Editing an antibody Fv against a DUF3846 protein

The target is a DUF3846 domain-containing protein from Bacteroidales.

Target sequence (residues unprefixed): MATLIKADGTQTVVHPQAGIGKKFTLKEMQTFVDGYVQYIYLESGKIAVVNEEGRIIGLKPNARASLVTGYNLVGDVLICDNGELD

Starting Fv (heavy chain H:, light chain L:, each numbered sequentially): VH: EVQLQQSGPGLVKPSQTLSLTCAISGDSISKRSTAWNWIRQSPSRGLEWLGRTYYYYEWQNDYAVSVKSRITINPDTSKNQFSLQLNSVTPEDTAVYYCARLKIILLSGGGSKIKDVWGQGTMVTVSS VL: QAVVTQPASVSGSPGQSITISCTGTSSDVRDFERVSWYQQHPGKAPKLIIYEVSNRPSGISYRFSGSKSGNTASLTISGLQAEDEANYYCSSSPTRPSFGGGTKVTVL

Modelled complex:
């Protein structure tokens, strides 16, 4: 199960286009975070997928994602299981 | 037209600090979506990215792991320039040093356009 | 970041097409979506000619094209001209580049 936490504080459950139990493509992840992706490995065993250049391009801080993960994250953040990534 | 003009000494003794400056014309160092980079090139290591500075609420730095204990990149907004300092140099640091502006322009649908502008290069020799 | 390897040299005659390979050792899908290519003439700074596998920056000739298959990216120079004689570098990313060793292109 994957959760998209937007910088505006809303969040939704999302699934790969290929279906539940499948993997997100790189293109799908890039669409969610509006750019190229970076993985942050969380202590829970989940992964936060973020925009690789989010600070350079000026994406807004994501307070909810930062609180949930313990990292200072910016832009929209996809929280997912390791098995959901290519 | 954006231009990057480099300056600094071409000869540095071992154990000293290498210092270079990159002056920016035709653009502001404070522009959004822009990173200011240093890259070097040597016969033994080829092209090697060293680090960058950029503005996000305050000035940020990212450094290559290989040099992060010795490198500092500083912006100077009043002079519209940025600098490289590399401490404790050895002959292995002999290289041509380039500064480069990288601009990232977001596209709809999650892609980006990338534009680069490079300085002319400065040959730095580390020798006694 | 992916370590990438390139052939040391490639040669071709004027008007021909040549291809330079850039092979990564990583299976990370991210490493091959941002492969970039740089051209460098002697005594000059590198210049970005292809980014994100196949995109040309403004002002770059359509004779330069990029592609990938698996863990190998390719730069193709069609209609080879004398001014194409240069060193060509691939890198894993345009923003945090890890450069290949470079390929010297010789126009015969």
């Amino acid at each position: 199960m994957a959760t998209l936490i937007k910088a505006d504080g809303t969040q939704t459950v999302v699934h790969p286009q290929a279906g539940i139990g499948k993997k997100f493509t790189l293109k799908e992840m890039q669409t969610f975070v509006d750019g190229y992706v970076q993985y942050i490995y969380l202590e829970s065993g989940k992964i936060a997928v973020v925009n690789e250049e989010g600070r350079i391009i000026g994406l807004k801080p994501n307070a909810r994602a930062s609180l949930v993960t313990g990292y200072n994250l910016v832009g929209d953040v996809l929280i997912c299981d390791n098995g959901e990534l290519d | 037209e954006v231009q990057l003009q480099q300056s600094g000494p071409g000869l540095v003794k071992p154990s000293q600090t290498l210092s270079l400056t990159c002056a920016i014309s035709g653009d502001s160092i404070s522009k959004r979506s822009t990173a200011w980079n240093w890259i070097r090139q040597s016969p033994s290591r080829g092209l090697e990215w060293l680090g960058r500075t950029y503005y996000y609420y305050e000035w940020q730095n990212d450094y290559a792991v290989s040099v992060k204990s010795r490198i500092t990149i500083n912006p100077d907004t009043s002079k519209n320039q940025f600098s490289l300092q590399l401490n404790s140099v050895t002959p292995e640091d002999t290289a041509v040093y380039y500064c480069a502006r990288l601009k990232i322009i977001l596209l709809s649908g999650g892609g980006s356009k990338i534009k680069d502008v490079w300085g002319q290069g400065t040959m730095v020799t580390v020798s006694s | 970041q992916a370590v990438v390897t390139q052939p040391a040299s490639v040669s071709g005659s004027p008007g021909q097409s040549i291809t330079i390979s850039c092979t990564g050792t990583s299976s990370d899908v991210r490493d091959f979506e941002r492969v970039s290519w740089y051209q460098q003439h002697p005594g000059k700074a590198p210049k970005l000619i292809i980014y994100e596998v196949s995109n040309r920056p403004s002002g770059i000739s359509y004779r330069f094209s990029g592609s990938k298959s698996g863990n190998t990216a390719s730069l193709t120079i069609s209609g080879l001209q004398a001014e194409d004689e240069a060193n060509y570098y691939c890198s894993s990313s345009p923003t945090r580049p890890s450069f290949g060793g470079g390929t010297k292109v010789t126009v015969l």

The structures and binding effects below may be plausible, but all are computed and none is measured.

1. What happens with leucine in place of L:Asp31 and arginine in place of L:Glu33? In this CDR-L1 pair, the aspartate has no steady contact and the glutamate rests against target Leu26. Prediction: affinity increases, and this mutant becomes the parent. L:Arg33 keeps the Leu26 contact, L:Leu31 grazes Tyr41, and L:Arg30 gains a hydrogen bond to Tyr41, although H:Ala35 leaves Ile56. Shedding two negative charges probably suits this acid-rich target, but neither edit can be credited alone.

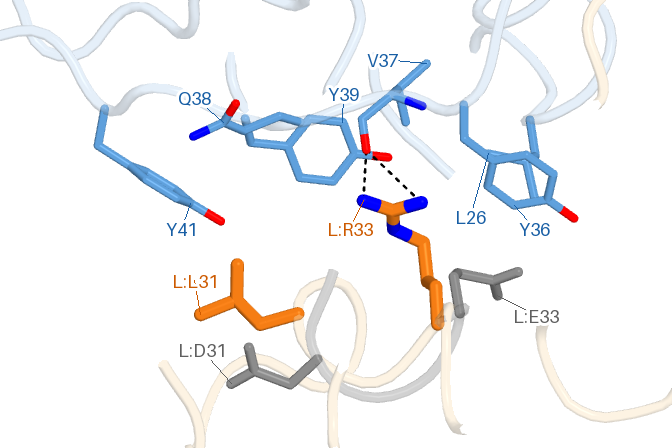
L:Leu31 and L:Arg33 near Leu26, Tyr39 and Tyr41, with the old binder overlaid on the new pose, old side chains gray, new ones orange and target residues blue. Only one of the repeated predictions is pictured each time, with dashes for its possible hydrogen bonds; only those that persist from model to model count as bonds in the text.

2. How does a mutant fare with aspartate in place of H:Ile104 and serine in place of L:Arg33? The CDR-H3 isoleucine lies against Glu53, Ile56 and Ile57, and the arginine against Leu26. Prediction: affinity falls sharply. H:Asp104 finds no steady partner and L:Ser33 only brushes Leu26. The pose shifts, bringing H:Ser108 to Asp34 but breaking the backbone hydrogen bond between H:Ser33 and Ile56. A carboxylate is probably a poor neighbour for two isoleucines and a glutamate.

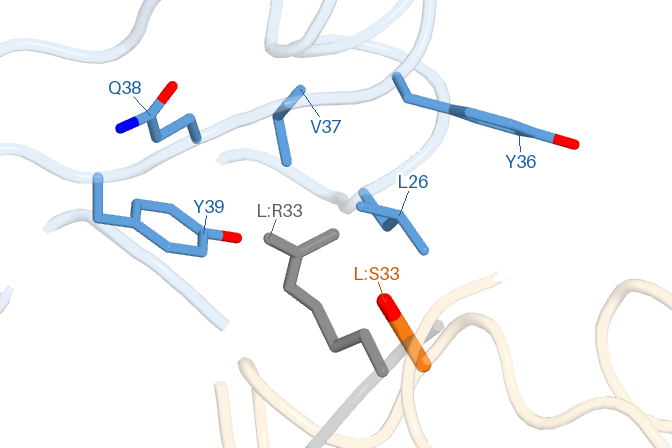
Serine in place of L:Arg33, with Leu26, Tyr36 and Tyr39.

3. What about arginine in place of H:Gly109, glutamate in place of H:Gly110 and arginine in place of L:Thr95? The first CDR-H3 glycine skims Lys27 and Thr31, the second forms a backbone hydrogen bond with Gly35, and the CDR-L3 threonine touches Glu53. Prediction: binding is reduced. Neither glycine replacement holds a contact, while L:Arg95 bonds to the backbone of Glu52. H:Arg52 takes over the Glu53 salt bridge from L:Arg34, and H:Ile104 loses Ile57. The loop may need glycine's flexibility to lie close to the target.

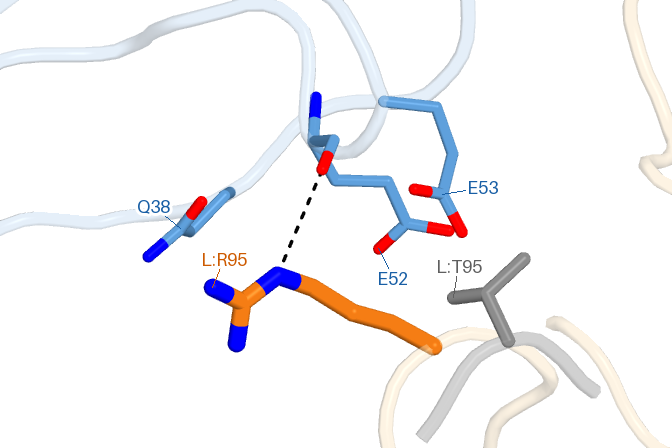
Arginine in place of L:Thr95, with Gln38, Glu52 and Glu53.

4. Does it matter if there is leucine in place of H:Gly110 and isoleucine in place of L:Leu31? The glycine bonds to Gly35, and the leucine lightly touches Tyr41. Prediction: the mutant is inferior by the score. Neither new residue makes steady contact, and the same salt-bridge exchange and Ile57 loss appear as in mutant 3. Both mutants replace H:Gly110, which makes that edit the likely common cause.

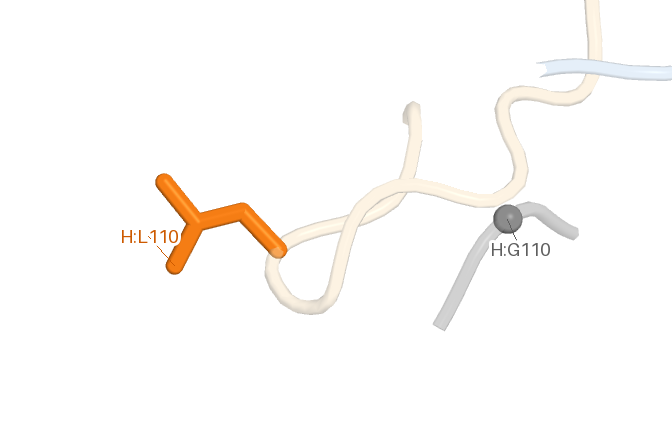
Leucine in place of H:Gly110, with the old binder overlaid on the new pose and no target residue near enough to draw.

5. What follows from aspartate in place of H:Tyr57 and glycine in place of L:Glu52? The CDR-H2 tyrosine sits against Pro61, and the CDR-L2 glutamate against Tyr36. Prediction: the pair is severely damaging. Both contacts vanish, and H:Tyr56 no longer packs against Leu59. Aromatic rings stack well on proline, which aspartate cannot imitate, and glycine offers Tyr36 no side chain. Either loss could account for the decline.

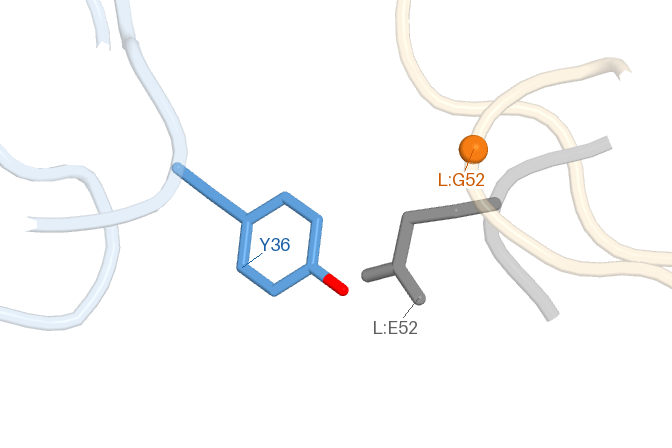
Glycine in place of L:Glu52, with target Tyr36.

6. What is the effect of threonine in place of H:Arg32, methionine in place of H:Leu106 and threonine in place of L:Arg33? H:Arg32 grazes Ile56, Ile57 and Gly58, the leucine leans on Ile57, and L:Arg33 meets Leu26. Prediction: binding is essentially unchanged, and the parent stays. Neither threonine has a steady contact, but H:Met106 keeps Ile57 and reaches Asp34, perhaps offsetting the losses. Since L:Arg33 can be given up here, the H:Ile104 edit looks the likelier source of harm in mutant 2.

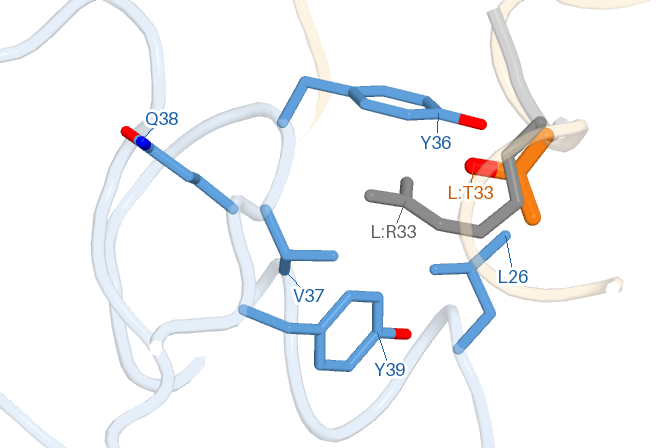
Threonine in place of L:Arg33, with Leu26, Tyr36 and Tyr39.

7. How do arginine in place of H:Leu106, threonine in place of H:Ser112 and lysine in place of L:Arg96 affect the complex? The leucine contacts Ile57, the serine brushes Tyr36, and L:Arg96 has no steady partner. Prediction: affinity rises, and all three edits pass into the new parent. H:Arg106 still packs against Ile57 and adds a salt bridge to Asp34. H:Thr112 skims Gly35 and Tyr36, while L:Lys96 stays unengaged. L:Arg30 trades its Tyr41 hydrogen bond for bonds to the backbone of Leu85 and Asp86. H:Arg106 is the plausible contributor, its hydrocarbon stem suiting the isoleucine and its charged tip the aspartate, though it is not tested alone.

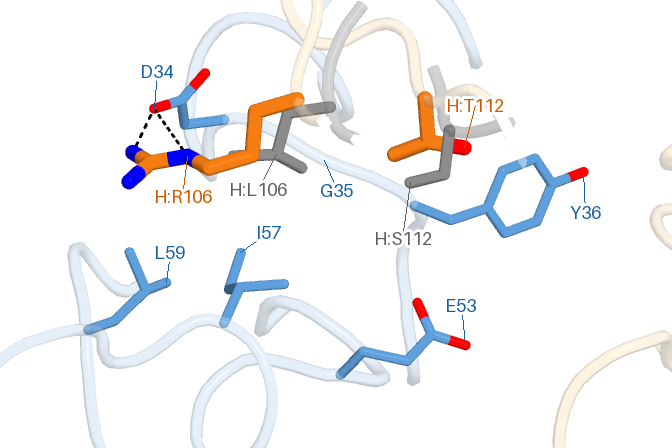
Arginine in place of H:Leu106 and threonine in place of H:Ser112, with Asp34, Gly35, Tyr36 and Ile57.

8. What comes of aspartate in place of H:Tyr56, lysine in place of H:Leu107 and proline in place of H:Gly110? The CDR-H2 tyrosine lies against Arg55, Gly58, Leu59 and Val74 and hydrogen-bonds to the Leu59 backbone. The leucine grazes Asp34, and the glycine bonds to Gly35. Prediction: affinity decreases steeply. No reliable pose emerges, so new contacts cannot be read. Aspartate lacks the ring's broad surface, and proline constrains the backbone and has no amide hydrogen, so two sites may be disrupted at once.

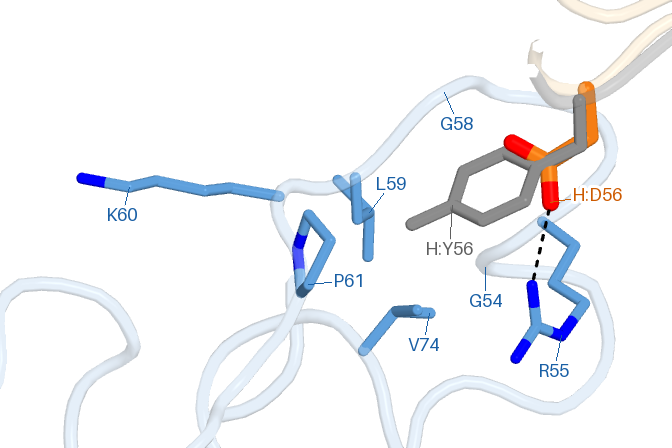
Aspartate in place of H:Tyr56, with Arg55, Gly58, Leu59 and Val74.

9. And with tyrosine in place of H:Arg52, phenylalanine in place of H:Tyr54 and leucine in place of H:Gly110? The arginine just reaches Ile56, the tyrosine covers Arg55 and Ile56, and the glycine pairs with Gly35. Prediction: binding is greatly reduced. H:Tyr52 packs against Ile56 and H:Phe54 keeps both contacts, but the Gly35 bond is gone. H:Arg106 also loses Ile57, and L:Arg30 its bonds to Leu85 and Asp86. The glycine edit is again suspect, though the contacts do not fully explain so large a drop.

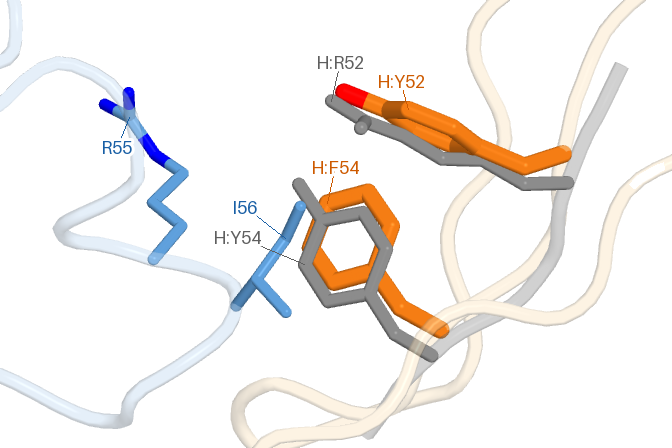
Tyrosine in place of H:Arg52 and phenylalanine in place of H:Tyr54, with Arg55 and Ile56.

10. Where do phenylalanine in place of H:Tyr55, valine in place of H:Tyr56 and serine in place of H:Leu107 lead? H:Tyr55 brushes Arg55, H:Tyr56 spans Arg55, Gly58, Leu59 and Val74, and the leucine grazes Asp34. Prediction: the mutant is far inferior by the score. H:Val56 reaches only Ile56 and Gly58, and the other new residues hold no contact. H:Tyr57 leaves Pro61 and H:Ser33 loses its Ile56 bond, while new light-chain bonds form to Tyr41 and Glu52. Valine is probably too short to fill the tyrosine's site.

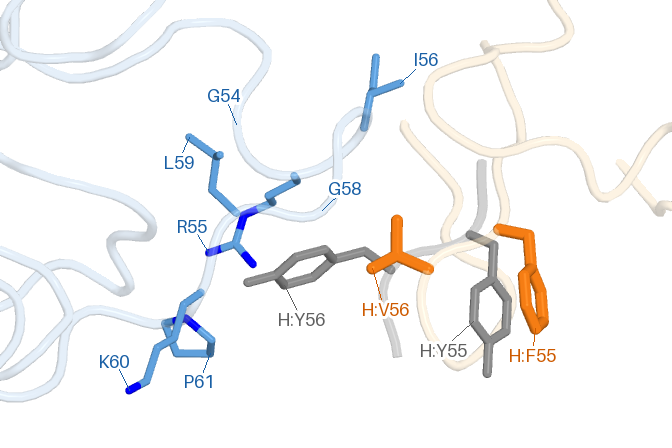
Phenylalanine in place of H:Tyr55 and valine in place of H:Tyr56, with Arg55, Ile56, Gly58 and Pro61.

11. What results from proline in place of H:Tyr54, lysine in place of H:Arg106 and isoleucine in place of L:Arg30? The tyrosine covers Arg55 and Ile56, and H:Arg106 joins Asp34 and Ile57. L:Arg30 packs against Tyr39 and Asp86 and hydrogen-bonds to Asn82 and the backbone of Leu85 and Asp86. Prediction: affinity drops a long way. The complex cannot be modelled with confidence, leaving the cause uncertain. Proline may distort CDR-H2, and isoleucine cannot supply arginine's side-chain hydrogen bonds.

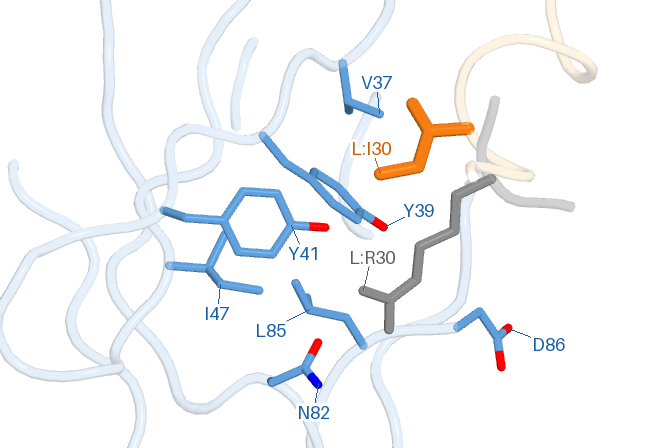
Isoleucine in place of L:Arg30, overlaid on the parent's pose, with Tyr39, Asn82, Leu85 and Asp86.

12. How does the Fv respond to phenylalanine in place of H:Tyr56, isoleucine in place of H:Arg106 and serine in place of H:Thr112? The tyrosine bonds to Leu59, the arginine pairs with Asp34 beside Ile57, and the threonine skims Gly35 and Tyr36. Prediction: these edits are highly damaging. H:Phe56 keeps Arg55, Gly58 and Val74 but loses Leu59. H:Ile106 keeps only Ile57, H:Ser112 brushes Tyr36, and L:Arg30 regains its Tyr41 bond. With most packing preserved, the missing hydrogen bond and salt bridge are the likely cost.

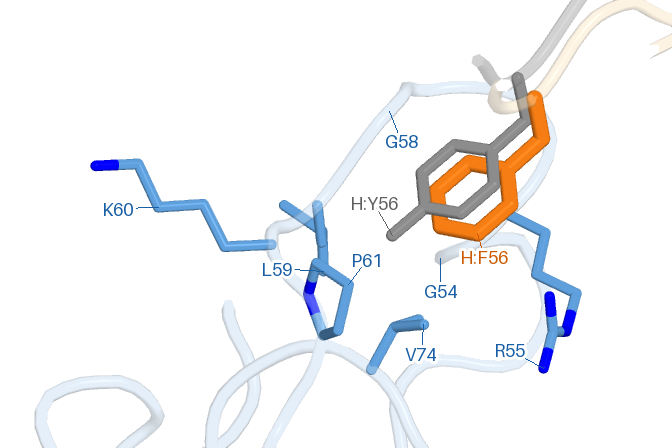
Phenylalanine in place of H:Tyr56, with Arg55, Gly58, Leu59 and Val74.

13. What changes with aspartate in place of H:Tyr55, tryptophan in place of H:Tyr56 and tryptophan in place of L:Ser93? H:Tyr55 brushes Arg55, H:Tyr56 occupies its site by Leu59 and Val74, and the serine grazes target Glu52. Prediction: affinity decreases markedly. H:Trp56 keeps the Leu59 backbone bond and most of the packing, even adding Pro61. H:Asp55 has no steady partner, and L:Trp93 only grazes Glu52. The light chain gains contacts with Tyr39 and Tyr41 but loses bonds to Asp86 and Glu53. These contacts do not clearly explain the outcome; the added acid or the extra bulk could be responsible.

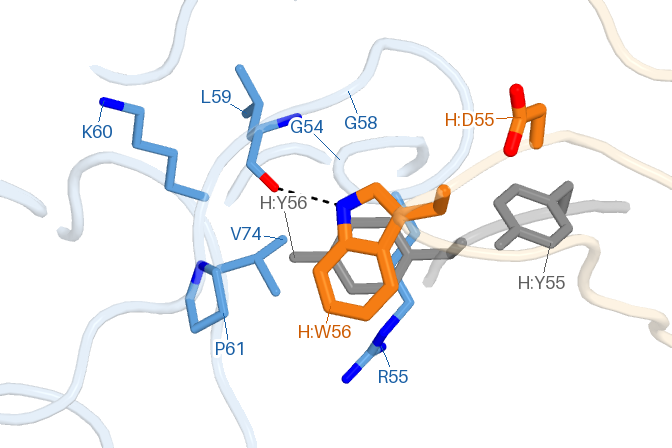
Aspartate in place of H:Tyr55 and tryptophan in place of H:Tyr56, with Arg55, Leu59, Pro61 and Val74.

14. What do glycine in place of H:Ser33 and alanine in place of L:Arg30 do? The CDR-H1 serine bonds backbone to backbone with Ile56 and touches Ile57, while the arginine engages Tyr39, Asn82, Leu85 and Asp86. Prediction: affinity falls. H:Gly33 keeps the backbone bond but not Ile57, and L:Ala30 has no steady contact. L:Arg33 also loses the hydrogen bonds it makes to Tyr39 and Asp86 in this parent, suggesting that the two arginines work as a network.

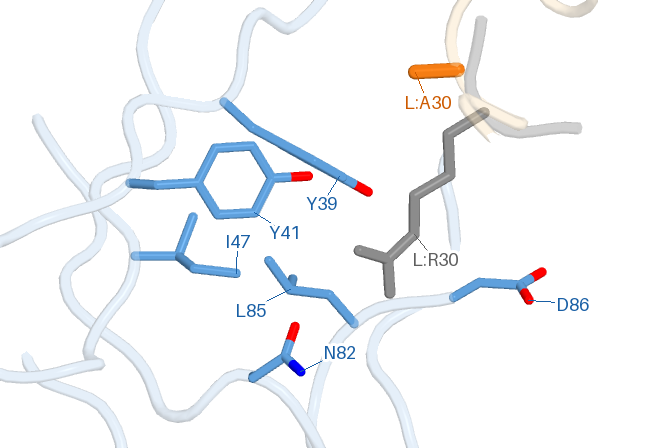
Alanine in place of L:Arg30, with Tyr39, Asn82, Leu85 and Asp86.

15. What if there is threonine in place of H:Gly110 and phenylalanine in place of L:Arg30? The glycine bonds to Gly35, and the arginine reaches Tyr39 and the target's C-terminal residues. Prediction: binding is reduced. Neither replacement holds a contact, L:Arg33 loses the same two bonds, and H:Ser33 slips off Ile57. Bulk apparently cannot stand in for a charged hydrogen-bond donor at L:30, although the glycine edit may share the blame.

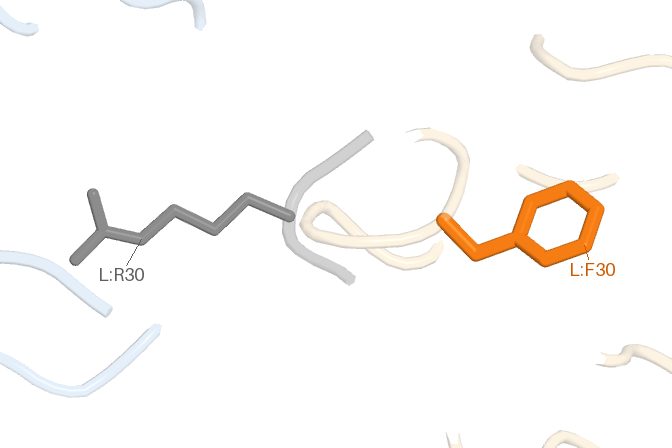
Phenylalanine in place of L:Arg30, with the old binder overlaid on the new pose and no target residue near enough to draw.

16. What is the outcome with alanine in place of H:Gly110, arginine in place of H:Thr112 and tyrosine in place of L:Arg30? The glycine bonds to Gly35, the threonine skims Gly35 and Tyr36, and the arginine engages Tyr39, Asn82, Leu85 and Asp86. Prediction: the mutant is much inferior by the score. H:Arg112 forms a salt bridge with Glu53, but H:Ala110 merely brushes Asp34 and L:Tyr30 finds no partner. The pose shifts, H:Ile104 leaves Ile56, and L:Arg33 again loses its two bonds. One new salt bridge evidently cannot repay these losses.

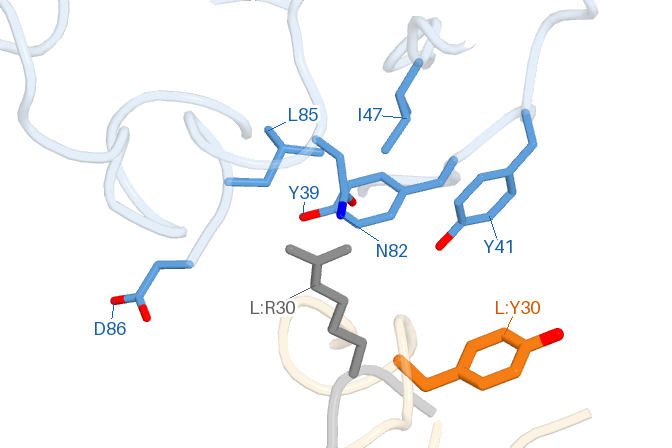
Tyrosine in place of L:Arg30, with Tyr39, Asn82, Leu85 and Asp86.

The best design overall is mutant 7, which carries L:Leu31, L:Arg33, L:Lys96, H:Arg106 and H:Thr112. Its interface is modelled with confidence, and its predicted binding is far better than that of the starting Fv.

Final sequence: VH: EVQLQQSGPGLVKPSQTLSLTCAISGDSISKRSTAWNWIRQSPSRGLEWLGRTYYYYEWQNDYAVSVKSRITINPDTSKNQFSLQLNSVTPEDTAVYYCARLKIIRLSGGGTKIKDVWGQGTMVTVSS VL: QAVVTQPASVSGSPGQSITISCTGTSSDVRLFRRVSWYQQHPGKAPKLIIYEVSNRPSGISYRFSGSKSGNTASLTISGLQAEDEANYYCSSSPTKPSFGGGTKVTVL

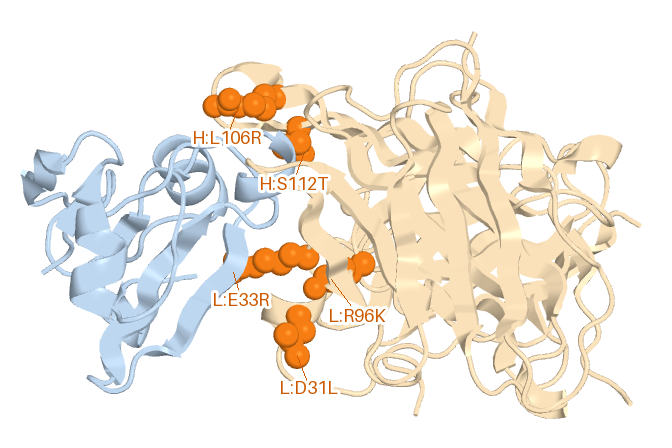
The whole final complex, with the target pale blue, the binder pale orange and side chains that differ from the start as orange spheres.

The predictions favor a binder that covers the target's Arg55 to Pro61 stretch with aromatic and aliphatic side chains. H:Tyr54 and H:Ile104 meet Ile56, H:Ser33 bonds to its backbone, and H:Tyr57 rests on Pro61. At H:56 they favor tyrosine, which combines a broad ring with a hydrogen bond to Leu59.

Around that patch, they favor positive charge and hydrogen-bond donors: H:Arg106 at Asp34, L:Arg34 at Glu52 and Glu53, L:Thr95 at Glu53, and L:Arg30 with L:Arg33 at Tyr39 and the C-terminus. Glycines at H:109 and H:110 let the CDR-H3 backbone bond to Thr31 and Gly35, while L:Glu52 rests against Tyr36.

They disfavor aspartate in the hydrophobic contact positions, any tested side chain at H:110, and uncharged replacements for L:Arg30. Because every mutant combines edits, each single-position preference remains an inference.